# Mutating an antibody Fv against a bacterial Rieske domain-containing protein

Our target is a bacterial Rieske domain-containing protein: MARCEVCGNEYDKAFTVEMAGERHVFDSFECAIHAVAPRCAHCGCRVIGHGVEKDGVIFCCAHCAAQEGVEQLKDRV

Our starting Fv has a heavy chain (HC) and a light chain (LC), each numbered sequentially: VH: QVQLVQSGAEVKKPGASVKVSCKASGYTFTKYDIHWVRQAPGQGLEWMGYIEPKHGFAKYNEKFKGKATMTSDTSASTAYMELSSLRSDDTAVYYCARNKLNRYLFPYWGQGTTVTVSS VL: DIVMTQSPSTLSASVGDRVTITCKASQSIGGDLAWYQQKPGKAPKLLISYASALQSGVPSRFSGSGSGTEFTLTISSLQPDDFATYFCQQHDYLPLTFGQGTKLEIK

This is the structural model for those sequences.
Amino acid sequence: MARCEVCGNEYDKAFTVEMAGERHVFDSFECAIHAVAPRCAHCGCRVIGHGVEKDGVIFCCAHCAAQEGVEQLKDRV
Amino acid sequence: QVQLVQSGAEVKKPGASVKVSCKASGYTFTKYDIHWVRQAPGQGLEWMGYIEPKHGFAKYNEKFKGKATMTSDTSASTAYMELSSLRSDDTAVYYCARNKLNRYLFPYWGQGTTVTVSS
Amino acid sequence: DIVMTQSPSTLSASVGDRVTITCKASQSIGGDLAWYQQKPGKAPKLLISYASALQSGVPSRFSGSGSGTEFTLTISSLQPDDFATYFCQQHDYLPLTFGQGTKLEIK
């Protein structure tokens, strides 16, 4: 049994996500995404897909990147 | 153990500038962001923005654009916040705080730096 | 900006009391609410995230609940160490915003 760090549910099928050398325990992919998905540097929304990047800074879309003065973007798929 | 140690208290006159430092230890400095939060005397907490040391990116609360400048020195594991054109209502305690990865949650805080702006 | 409103502003209570502090968001924040404890001259301490998840080392007498726009922090049996100011913080939308605080005083 392990406890989800988002909802607090103890669950025998809980799983561990390792990100940036840290271990996080969740009971669902919804909780995992909610906690550890990257955040758009402009609006703060969770980036579930690829997003767009400039110099390693992640944005949810070209519009949000433009709001921070970023005009040339790459899709790093 | 994660630790954030801020520079000492400052007394400034209106129109001056101040630069507050926040030295981090106990973790990889570029792995997390440093947020700045102020607390005016007898008042609540107000988020000012953050610096992302890995990429040198700063995000500001619109209220503090033009007032605050957030930077970092990766080789010194230190974040900085400079306040310009100080006014009496900039008198506050200024905290730095480290987030949880990809979250706007603050398990670690500096001890605070009191900035007093008086004639 | 999401306005976070706490009530009451000040609460007087005795050791052993059950106390409840409320926090209301001006729009839905799902479950993305944190609670902090702050003692005079000290930095805030994170107690609860995601409305109800206790941080490591926080006593089990602290609990949180709520979703959407209304949230509560409950201390089930007040201890002397619990007299402090408490802040809620929404942690979903930029800019991040805090409630104005609730000062919990000894009666």
């Amino acid at each position: 049994m392990a406890r989800c760090e988002v909802c607090g549910n103890e669950y025998d099928k809980a799983f561990t996500v390792e990100m940036a050398g840290e271990r996080h325990v969740f009971d669902s992919f919804e909780c995992a995404i909610h906690a550890v998905a990257p955040r758009c540097a402009h609006c703060g929304c969770r980036v579930i897909g690829h997003g767009v990047e400039k110099d390693g800074v992640i944005f949810c879309c070209a519009h949000c990147a433009a709001q921070e003065g970023v005009e040339q973007l790459k899709d790093r798929v | 153990q994660v630790q954030l140690v801020q520079s000492g208290a400052e007394v400034k006159k209106p129109g001056a500038s101040v630069k507050v430092s926040c030295k981090a230890s106990g973790y990889t400095f570029t792995k997390y962001d440093i947020h700045w939060v102020r607390q005016a005397p007898g008042q609540g907490l107000e988020w000012m923005g953050y610096i992302e040391p890995k990429h040198g990116f700063a995000k500001y609360n619109e209220k503090f654009k033009g007032k605050a400048t957030m930077t970092s020195d990766t080789s010194a594991s230190t974040a900085y916040m400079e306040l310009s054109s100080l006014r009496s209502d900039d008198t506050a305690v200024y905290y730095c705080a480290r987030n949880k990865l990809n979250r706007y949650l603050f398990p670690y805080w500096g001890q605070g730096t009191t900035v007093t702006v008086s004639s | 900006d999401i306005v976070m409103t706490q009530s009451p502003s000040t609460l007087s209570a005795s050791v052993g009391d059950r106390v409840t502090i409320t926090c209301k968001a001006s729009q839905s924040i799902g479950g993305d609410l944190a609670w902090y404890q702050q003692k005079p001259g000290k930095a805030p301490k994170l107690l609860i995230s995601y409305a109800s998840a206790l941080q490591s080392g926080v006593p089990s007498r602290f609990s949180g609940s709520g979703s959407g726009t209304e949230f509560t922090l409950t201390i089930s049996s007040l201890q002397p160490d619990d007299f402090a100011t408490y802040f809620c913080q929404q942690h979903d939308y930029l800019p991040l915003t805090f409630g104005q605080g609730t000062k919990l005083e000894i009666k």

Every structure and binding effect we discuss is computed, and none is measured.

## LC Tyr93→Leu

We evaluate LC Tyr93→Leu for its effect on binding, and the prediction is favorable. The tyrosine, in CDR-L3, has no steady partner, whereas leucine rests against target Cys45. Next door, LC Leu94 gains a backbone hydrogen bond with target Cys43, although LC Asp92 loses its salt bridge to target Arg39. A smaller hydrophobic side chain probably fits this loop better. We carry it forward.

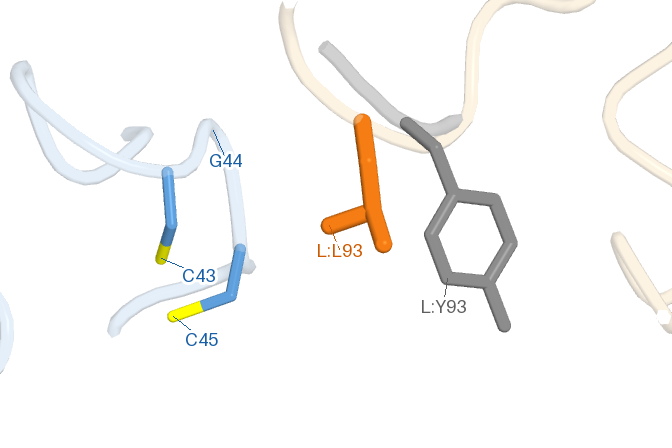
LC Tyr93→Leu beside target Cys43, Gly44 and Cys45, with the old side chain gray, the new one orange and target residues blue. Dashes in these pictures mark polar contacts in a single prediction; the discussion ignores those that don't recur across predictions.

## LC Tyr50→Asp

Where LC Tyr50→Asp is made, predicted affinity is preserved. This CDR-L2 ring lies against target Val6, His34 and Ala35. Aspartate keeps the Val6 contact and hydrogen-bonds to His34, while HC Arg103 loses its links to target Glu5 and His24. The new bond may offset the losses. We stay with tyrosine.

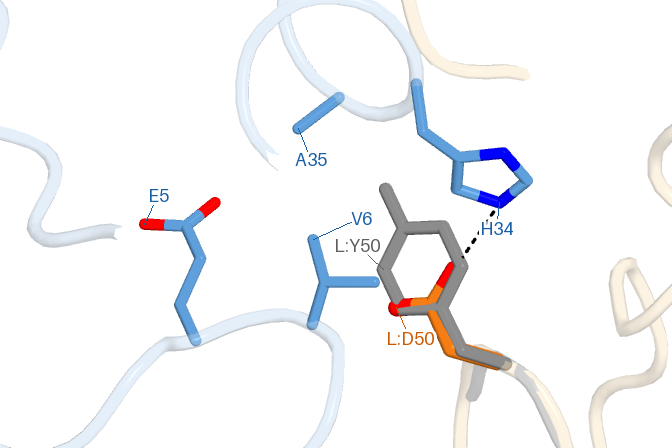
LC Tyr50→Asp with target Glu5, Val6, His34 and Ala35.

## HC Glu52→Tyr + HC Phe57→Arg + HC Leu101→Tyr

Compared with the best design so far, this mutant shows a large loss of predicted affinity. Beforehand, in CDR-H2, HC Glu52 grazes target Val57 and HC Phe57 covers target Ala41 and Val57. In CDR-H3, HC Leu101 meets target Met19 and Ala20. The mutant cannot be placed reliably, so we can only suspect that charge and bulk suit these nonpolar patches poorly.

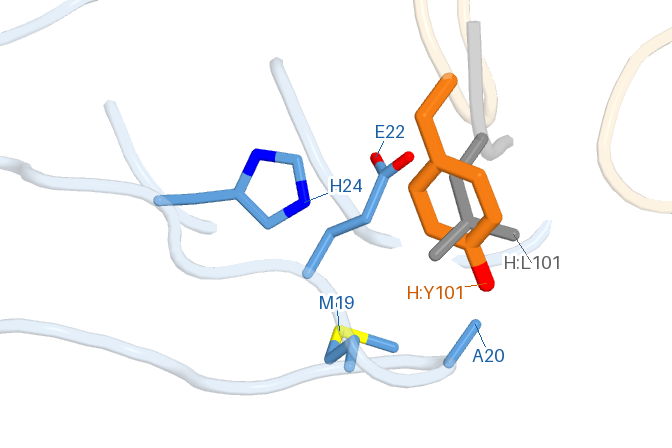
HC Leu101→Tyr with target Met19, Ala20, Glu22 and His24.

## HC Lys31→Asp + HC Leu101→Val

For this pair, the computed call is favorable. In CDR-H1, aspartate still touches target Ala20 but gives up lysine's hydrogen bond to its backbone, which HC Tyr32 now supplies. Valine keeps leucine's contacts with target Met19 and Ala20 and adds His24. Shorter side chains may let both loops settle closer, though we cannot divide the credit. We keep both.

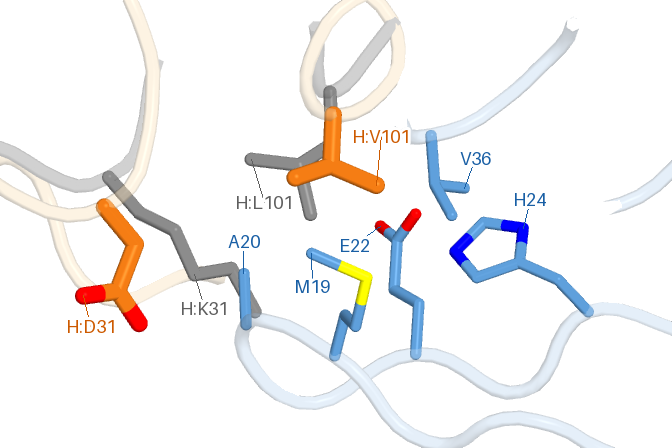
HC Lys31→Asp + HC Leu101→Val with target Met19, Ala20, Glu22, His24 and Val36.

## LC His91→Thr

With LC His91→Thr, modelled affinity holds about level. Both residues hydrogen-bond to target Arg39 through the CDR-L3 backbone, which probably explains the tolerance. Elsewhere, contacts are traded: HC Lys100 gains a salt bridge to target Glu5, while HC Asn102 lets go of target Val36. Histidine stays.

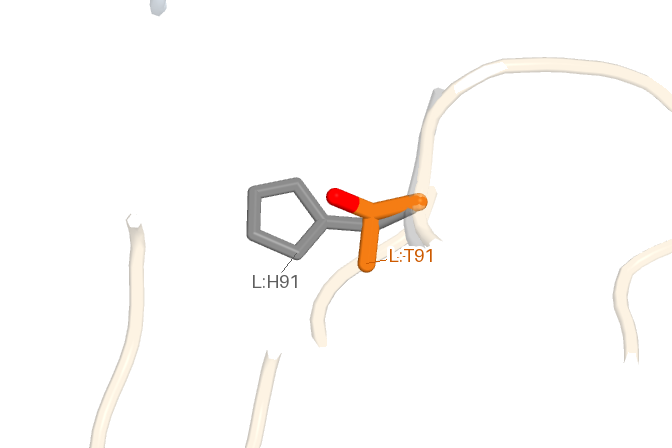
Close-up of LC His91→Thr.

## HC Arg98→Tyr + LC Asp32→Ser

Against the best design so far, this double mutant shows a steep drop in predicted affinity. HC Arg98, in CDR-H3, normally pairs with target Glu22. LC Asp32, in CDR-L1, pairs with target Arg46 and hydrogen-bonds to target His34. Neutral replacements cannot form those salt bridges, a plausible cause, but we have no trustworthy structure of the mutant complex.

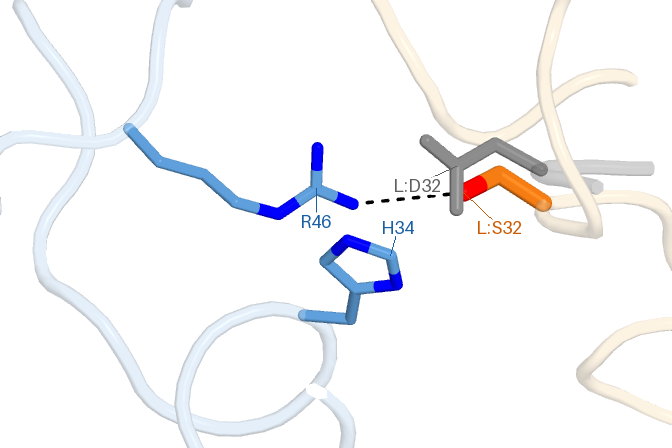
LC Asp32→Ser with target His34 and Arg46.

## HC Tyr32→Arg

We assess HC Tyr32→Arg, and the prediction is strongly unfavorable. This CDR-H1 tyrosine leans on target Ala20 and hydrogen-bonds to both its backbone and target Glu22. Arginine offers only a salt bridge to Glu22. The shifts elsewhere resemble those in the neutral LC His91→Thr mutant, so the cause is probably local: charge pairing seems no substitute for the ring's fit and hydrogen bonds.

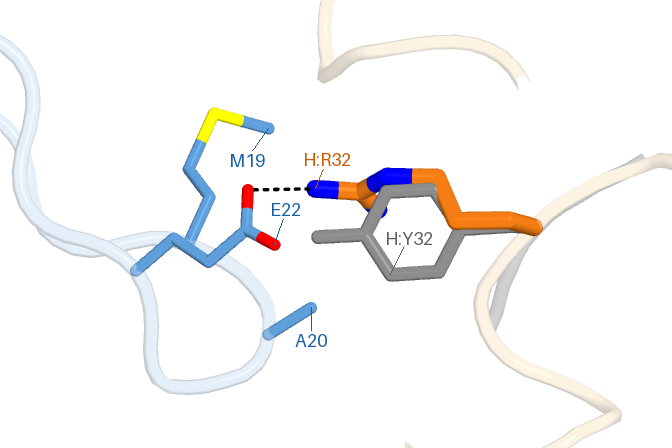
HC Tyr32→Arg with target Met19, Ala20 and Glu22.

## HC Glu52→Gln + HC Arg103→Gly + LC Gly31→Ile

Where these mutations are made, predicted affinity climbs. Glycine in CDR-H3 surrenders arginine's contacts with target Glu5, His24 and Ala35. Isoleucine gives CDR-L1 a new contact with target His34, and glutamine, like glutamate, only skims the target. Meanwhile, HC Tyr50 gains a hydrogen bond to the backbone of target Ala41, and HC His55 to those of target Asp55 and Gly56.

Perhaps shedding a bulky arginine lets the Fv reseat, but no mutant isolates that effect. All three go forward.

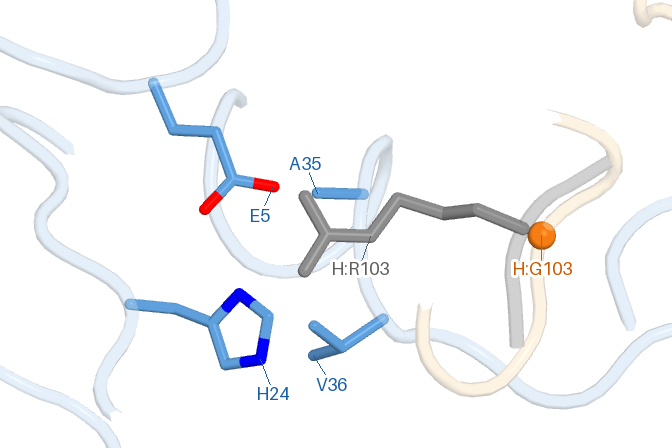
HC Arg103→Gly with target Glu5, His24, Ala35 and Val36.

## LC Tyr50→Trp

Relative to the best design so far, LC Tyr50→Trp shows essentially no change in predicted affinity. Tyrosine now spans target Glu5, Val6, His34 and Ala35, and tryptophan keeps all but His34. The larger ring finds no new partner, and we leave it behind.

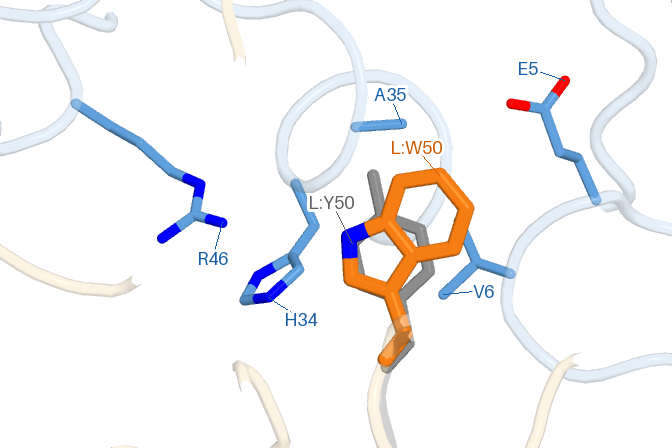
LC Tyr50→Trp with target Glu5, Val6, His34 and Ala35.

## LC His91→Asp

For LC His91→Asp, the computed verdict is neutral. The backbone hydrogen bond to target Arg39 survives again, as we would expect of a bond that needs no side chain. LC Asp92 loses its salt bridge to target Arg46 without evident cost. We retain histidine.

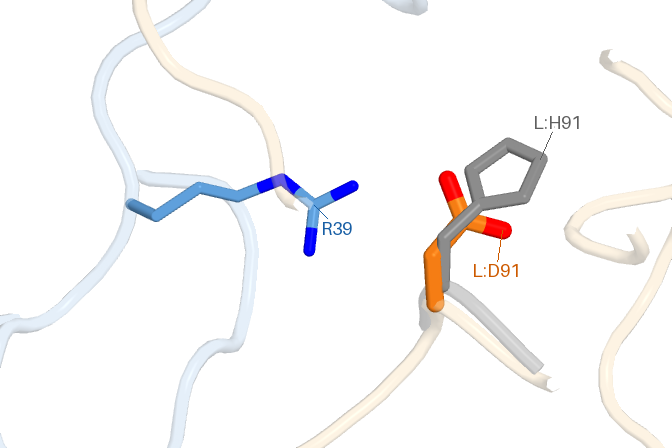
LC His91→Asp with target Arg39.

## LC Tyr50→Phe

When we make LC Tyr50→Phe, modelled affinity is maintained. Without its hydroxyl, the ring loses target Glu5 but still covers Val6, His34 and Ala35. The hydroxyl therefore seems to contribute little, and the design stays as it is.

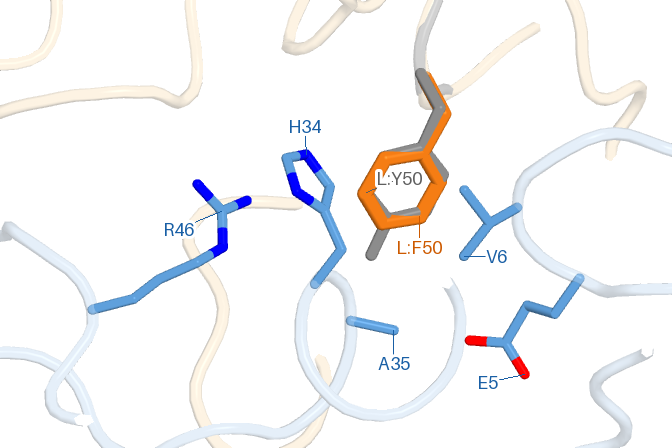
LC Tyr50→Phe with target Glu5, Val6, His34 and Ala35.

## HC Arg98→Tyr + HC Lys100→Arg + LC His91→Glu

Compared with the best design so far, this mutant shows a loss of predicted affinity. HC Tyr98 drops the salt bridge to target Glu22. HC Arg100 takes it over, abandoning lysine's partner, target Glu5. LC Glu91 adds a salt bridge to target Arg39, but HC Tyr32 loses its hydrogen bonds to target Ala20 and Glu22. The new charge pairs apparently fail to repay that disruption.

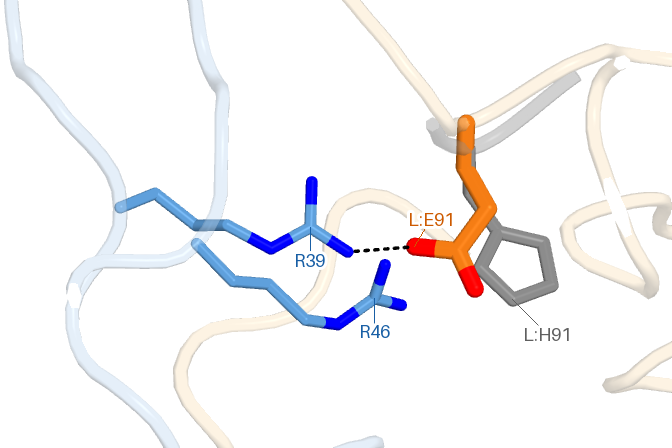
LC His91→Glu with target Arg39 and Arg46.

## LC Leu94→Ile

We evaluate LC Leu94→Ile, and the prediction is neutral. Either isomer in CDR-L3 nestles against target Cys43 and Gly44 and makes the backbone-to-backbone hydrogen bond with Cys43, so branching seems unimportant. HC Tyr50 loses its bond to target Ala41 with little apparent effect. Leucine stays.

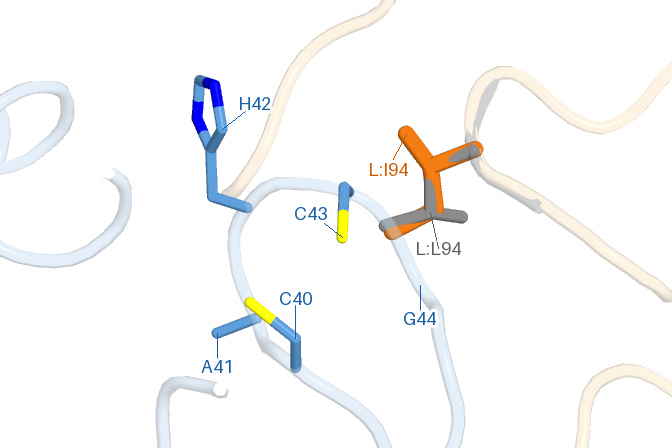
LC Leu94→Ile with the target loop from Cys40 to Gly44.

## HC Tyr104→Val

With HC Tyr104→Val, predicted affinity is preserved. This CDR-H3 tyrosine touches target Arg39 and Gly44, while valine reaches only Arg39. HC Val101 picks up target Ala20, and HC Lys59 loses its bond to the backbone of target His42. The full ring appears dispensable, but we keep it.

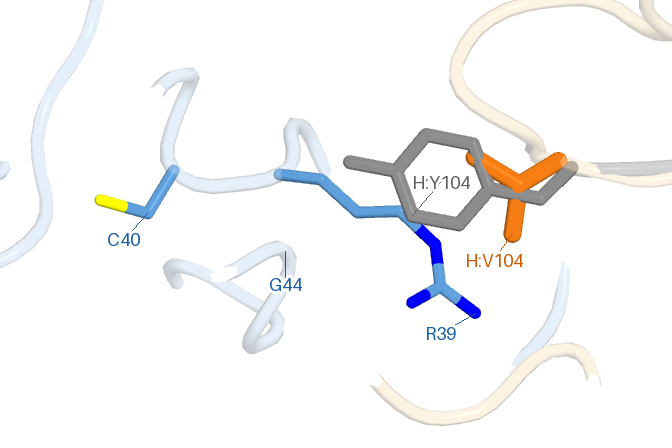
HC Tyr104→Val with target Arg39, Cys40 and Gly44.

## LC Asp32→Ser + LC Tyr50→Arg

Next to the best design so far, this pair shows a large loss of computed affinity. Serine merely brushes target His34, losing aspartate's hydrogen bond there and its salt bridge to target Arg46. Arginine preserves most of tyrosine's contacts and pairs with target Glu5, which HC Lys100 releases. Since LC position 50 tolerates other replacements, suspicion falls on the missing aspartate, though arginine is never tested alone.

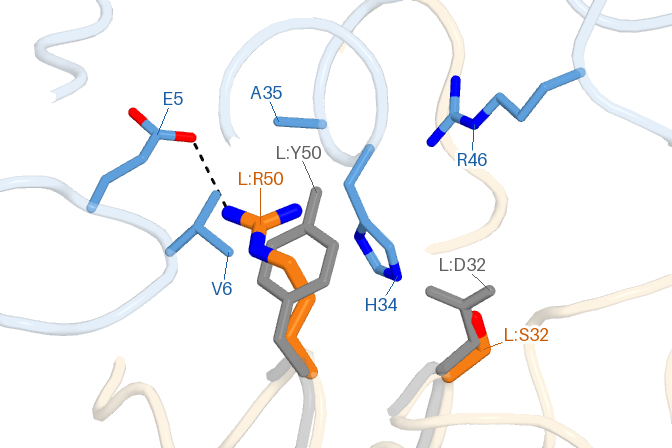
LC Asp32→Ser + LC Tyr50→Arg with target Glu5, Val6, His34, Ala35 and Arg46.

## HC Arg98→Tyr + HC Asn102→Trp + HC Tyr104→Asn

For these CDR-H3 mutations, the predicted effect is strongly unfavorable. The salt bridge from HC Arg98 to target Glu22 disappears. HC Asn102 normally follows target Val36, Ala37 and Pro38, bonding to the Val36 backbone, whereas tryptophan simply touches target Met19 and Pro38. HC Asn104 scarcely reaches target Arg39 and Gly44. Neighboring contacts go too, suggesting that the whole loop fits less well.

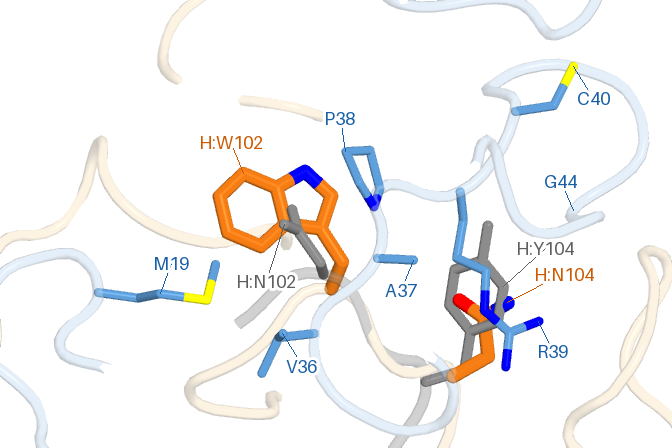
HC Asn102→Trp + HC Tyr104→Asn with target Met19, Val36 through Cys40, and Gly44.

## HC Tyr50→Val + HC Asn102→Asp + LC Asp32→Glu

Where this trio is introduced, predicted affinity falls. Valine in CDR-H2 loses tyrosine's hydrogen bond to target Ala41. HC Asp102 leaves target Val36 for the Ala35 backbone and salt bridges with Arg39 and Arg46. LC Glu32 still bonds to target His34 but switches from Arg46 to Arg39. The added charge may pull CDR-H3 from a better position, though any of the three could be responsible.

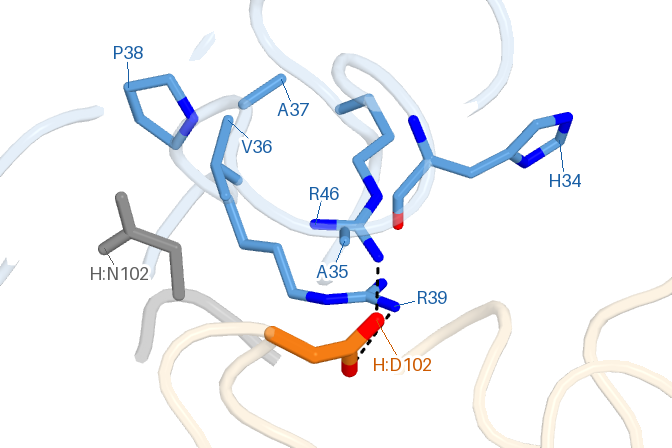
HC Asn102→Asp with target His34 through Arg39, and Arg46.

## HC His55→Val + HC Lys100→Tyr + LC Asp32→Leu

Against the best design so far, this mutant shows a sharp loss of predicted affinity. Valine in CDR-H2 still meets target Gly56 and Val57, but lacks histidine's hydrogen bonds to the target backbone. Tyrosine trades lysine's salt bridge for hydrogen bonds and packing with target Glu5 and His24. Leucine hardly engages aspartate's partners, target His34 and Arg46. Together, these lost polar interactions probably explain the drop.

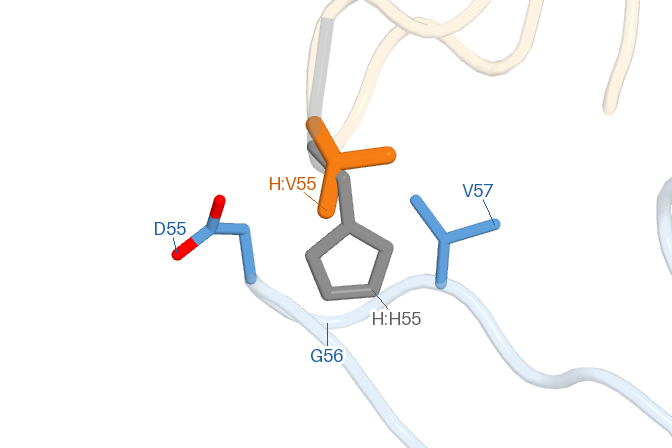
HC His55→Val with target Asp55, Gly56 and Val57.

## HC Lys31→Asp + HC Glu52→Gln + HC Leu101→Val + HC Arg103→Gly + LC Gly31→Ile + LC Tyr93→Leu

These retained mutations give our best design overall, with a confidently modelled interface and far better predicted binding than the start: VH: QVQLVQSGAEVKKPGASVKVSCKASGYTFTDYDIHWVRQAPGQGLEWMGYIQPKHGFAKYNEKFKGKATMTSDTSASTAYMELSSLRSDDTAVYYCARNKVNGYLFPYWGQGTTVTVSS VL: DIVMTQSPSTLSASVGDRVTITCKASQSIGIDLAWYQQKPGKAPKLLISYASALQSGVPSRFSGSGSGTEFTLTISSLQPDDFATYFCQQHDLLPLTFGQGTKLEIK

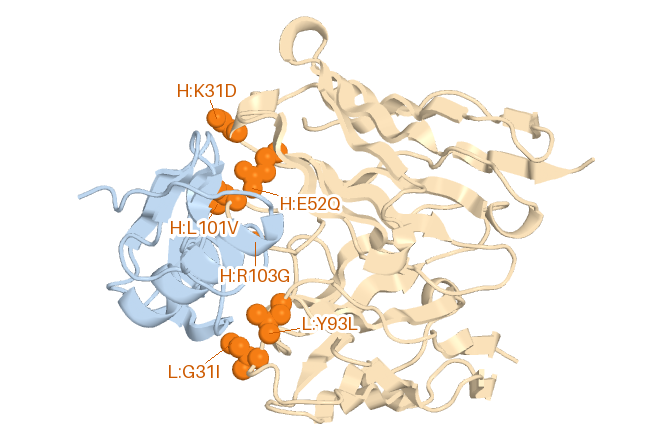
The whole final complex, with the target pale blue, the binder pale orange and side chains that differ from the start as orange spheres.

So what does this target want? Around its Met19, Ala20 and Glu22, the predictions favor a hydrogen-bonding ring at HC Tyr32, our clearest single-mutation lesson, supported by a positive HC Arg98 and a compact, hydrophobic HC Val101. At target His34 and Arg46, they favor the short acid LC Asp32. Every mutant replacing HC Arg98, HC Asn102 or LC Asp32 is predicted to bind less well, though always alongside other mutations.

The favored design also bonds to the target backbone through HC Asn102 and HC His55, pairs HC Lys100 with target Glu5, and sets hydrophobic side chains on the target: HC Phe57 on Val57, LC Ile31 on His34 and LC Leu93 on Cys45. There is some latitude at LC positions 50, 91 and 94 and HC position 104.

The predictions argue against arginine at HC position 32, against neutralizing the partners of target Glu22 and Arg46, and against giving up a well-fitted, hydrogen-bonding side chain merely to add a salt bridge.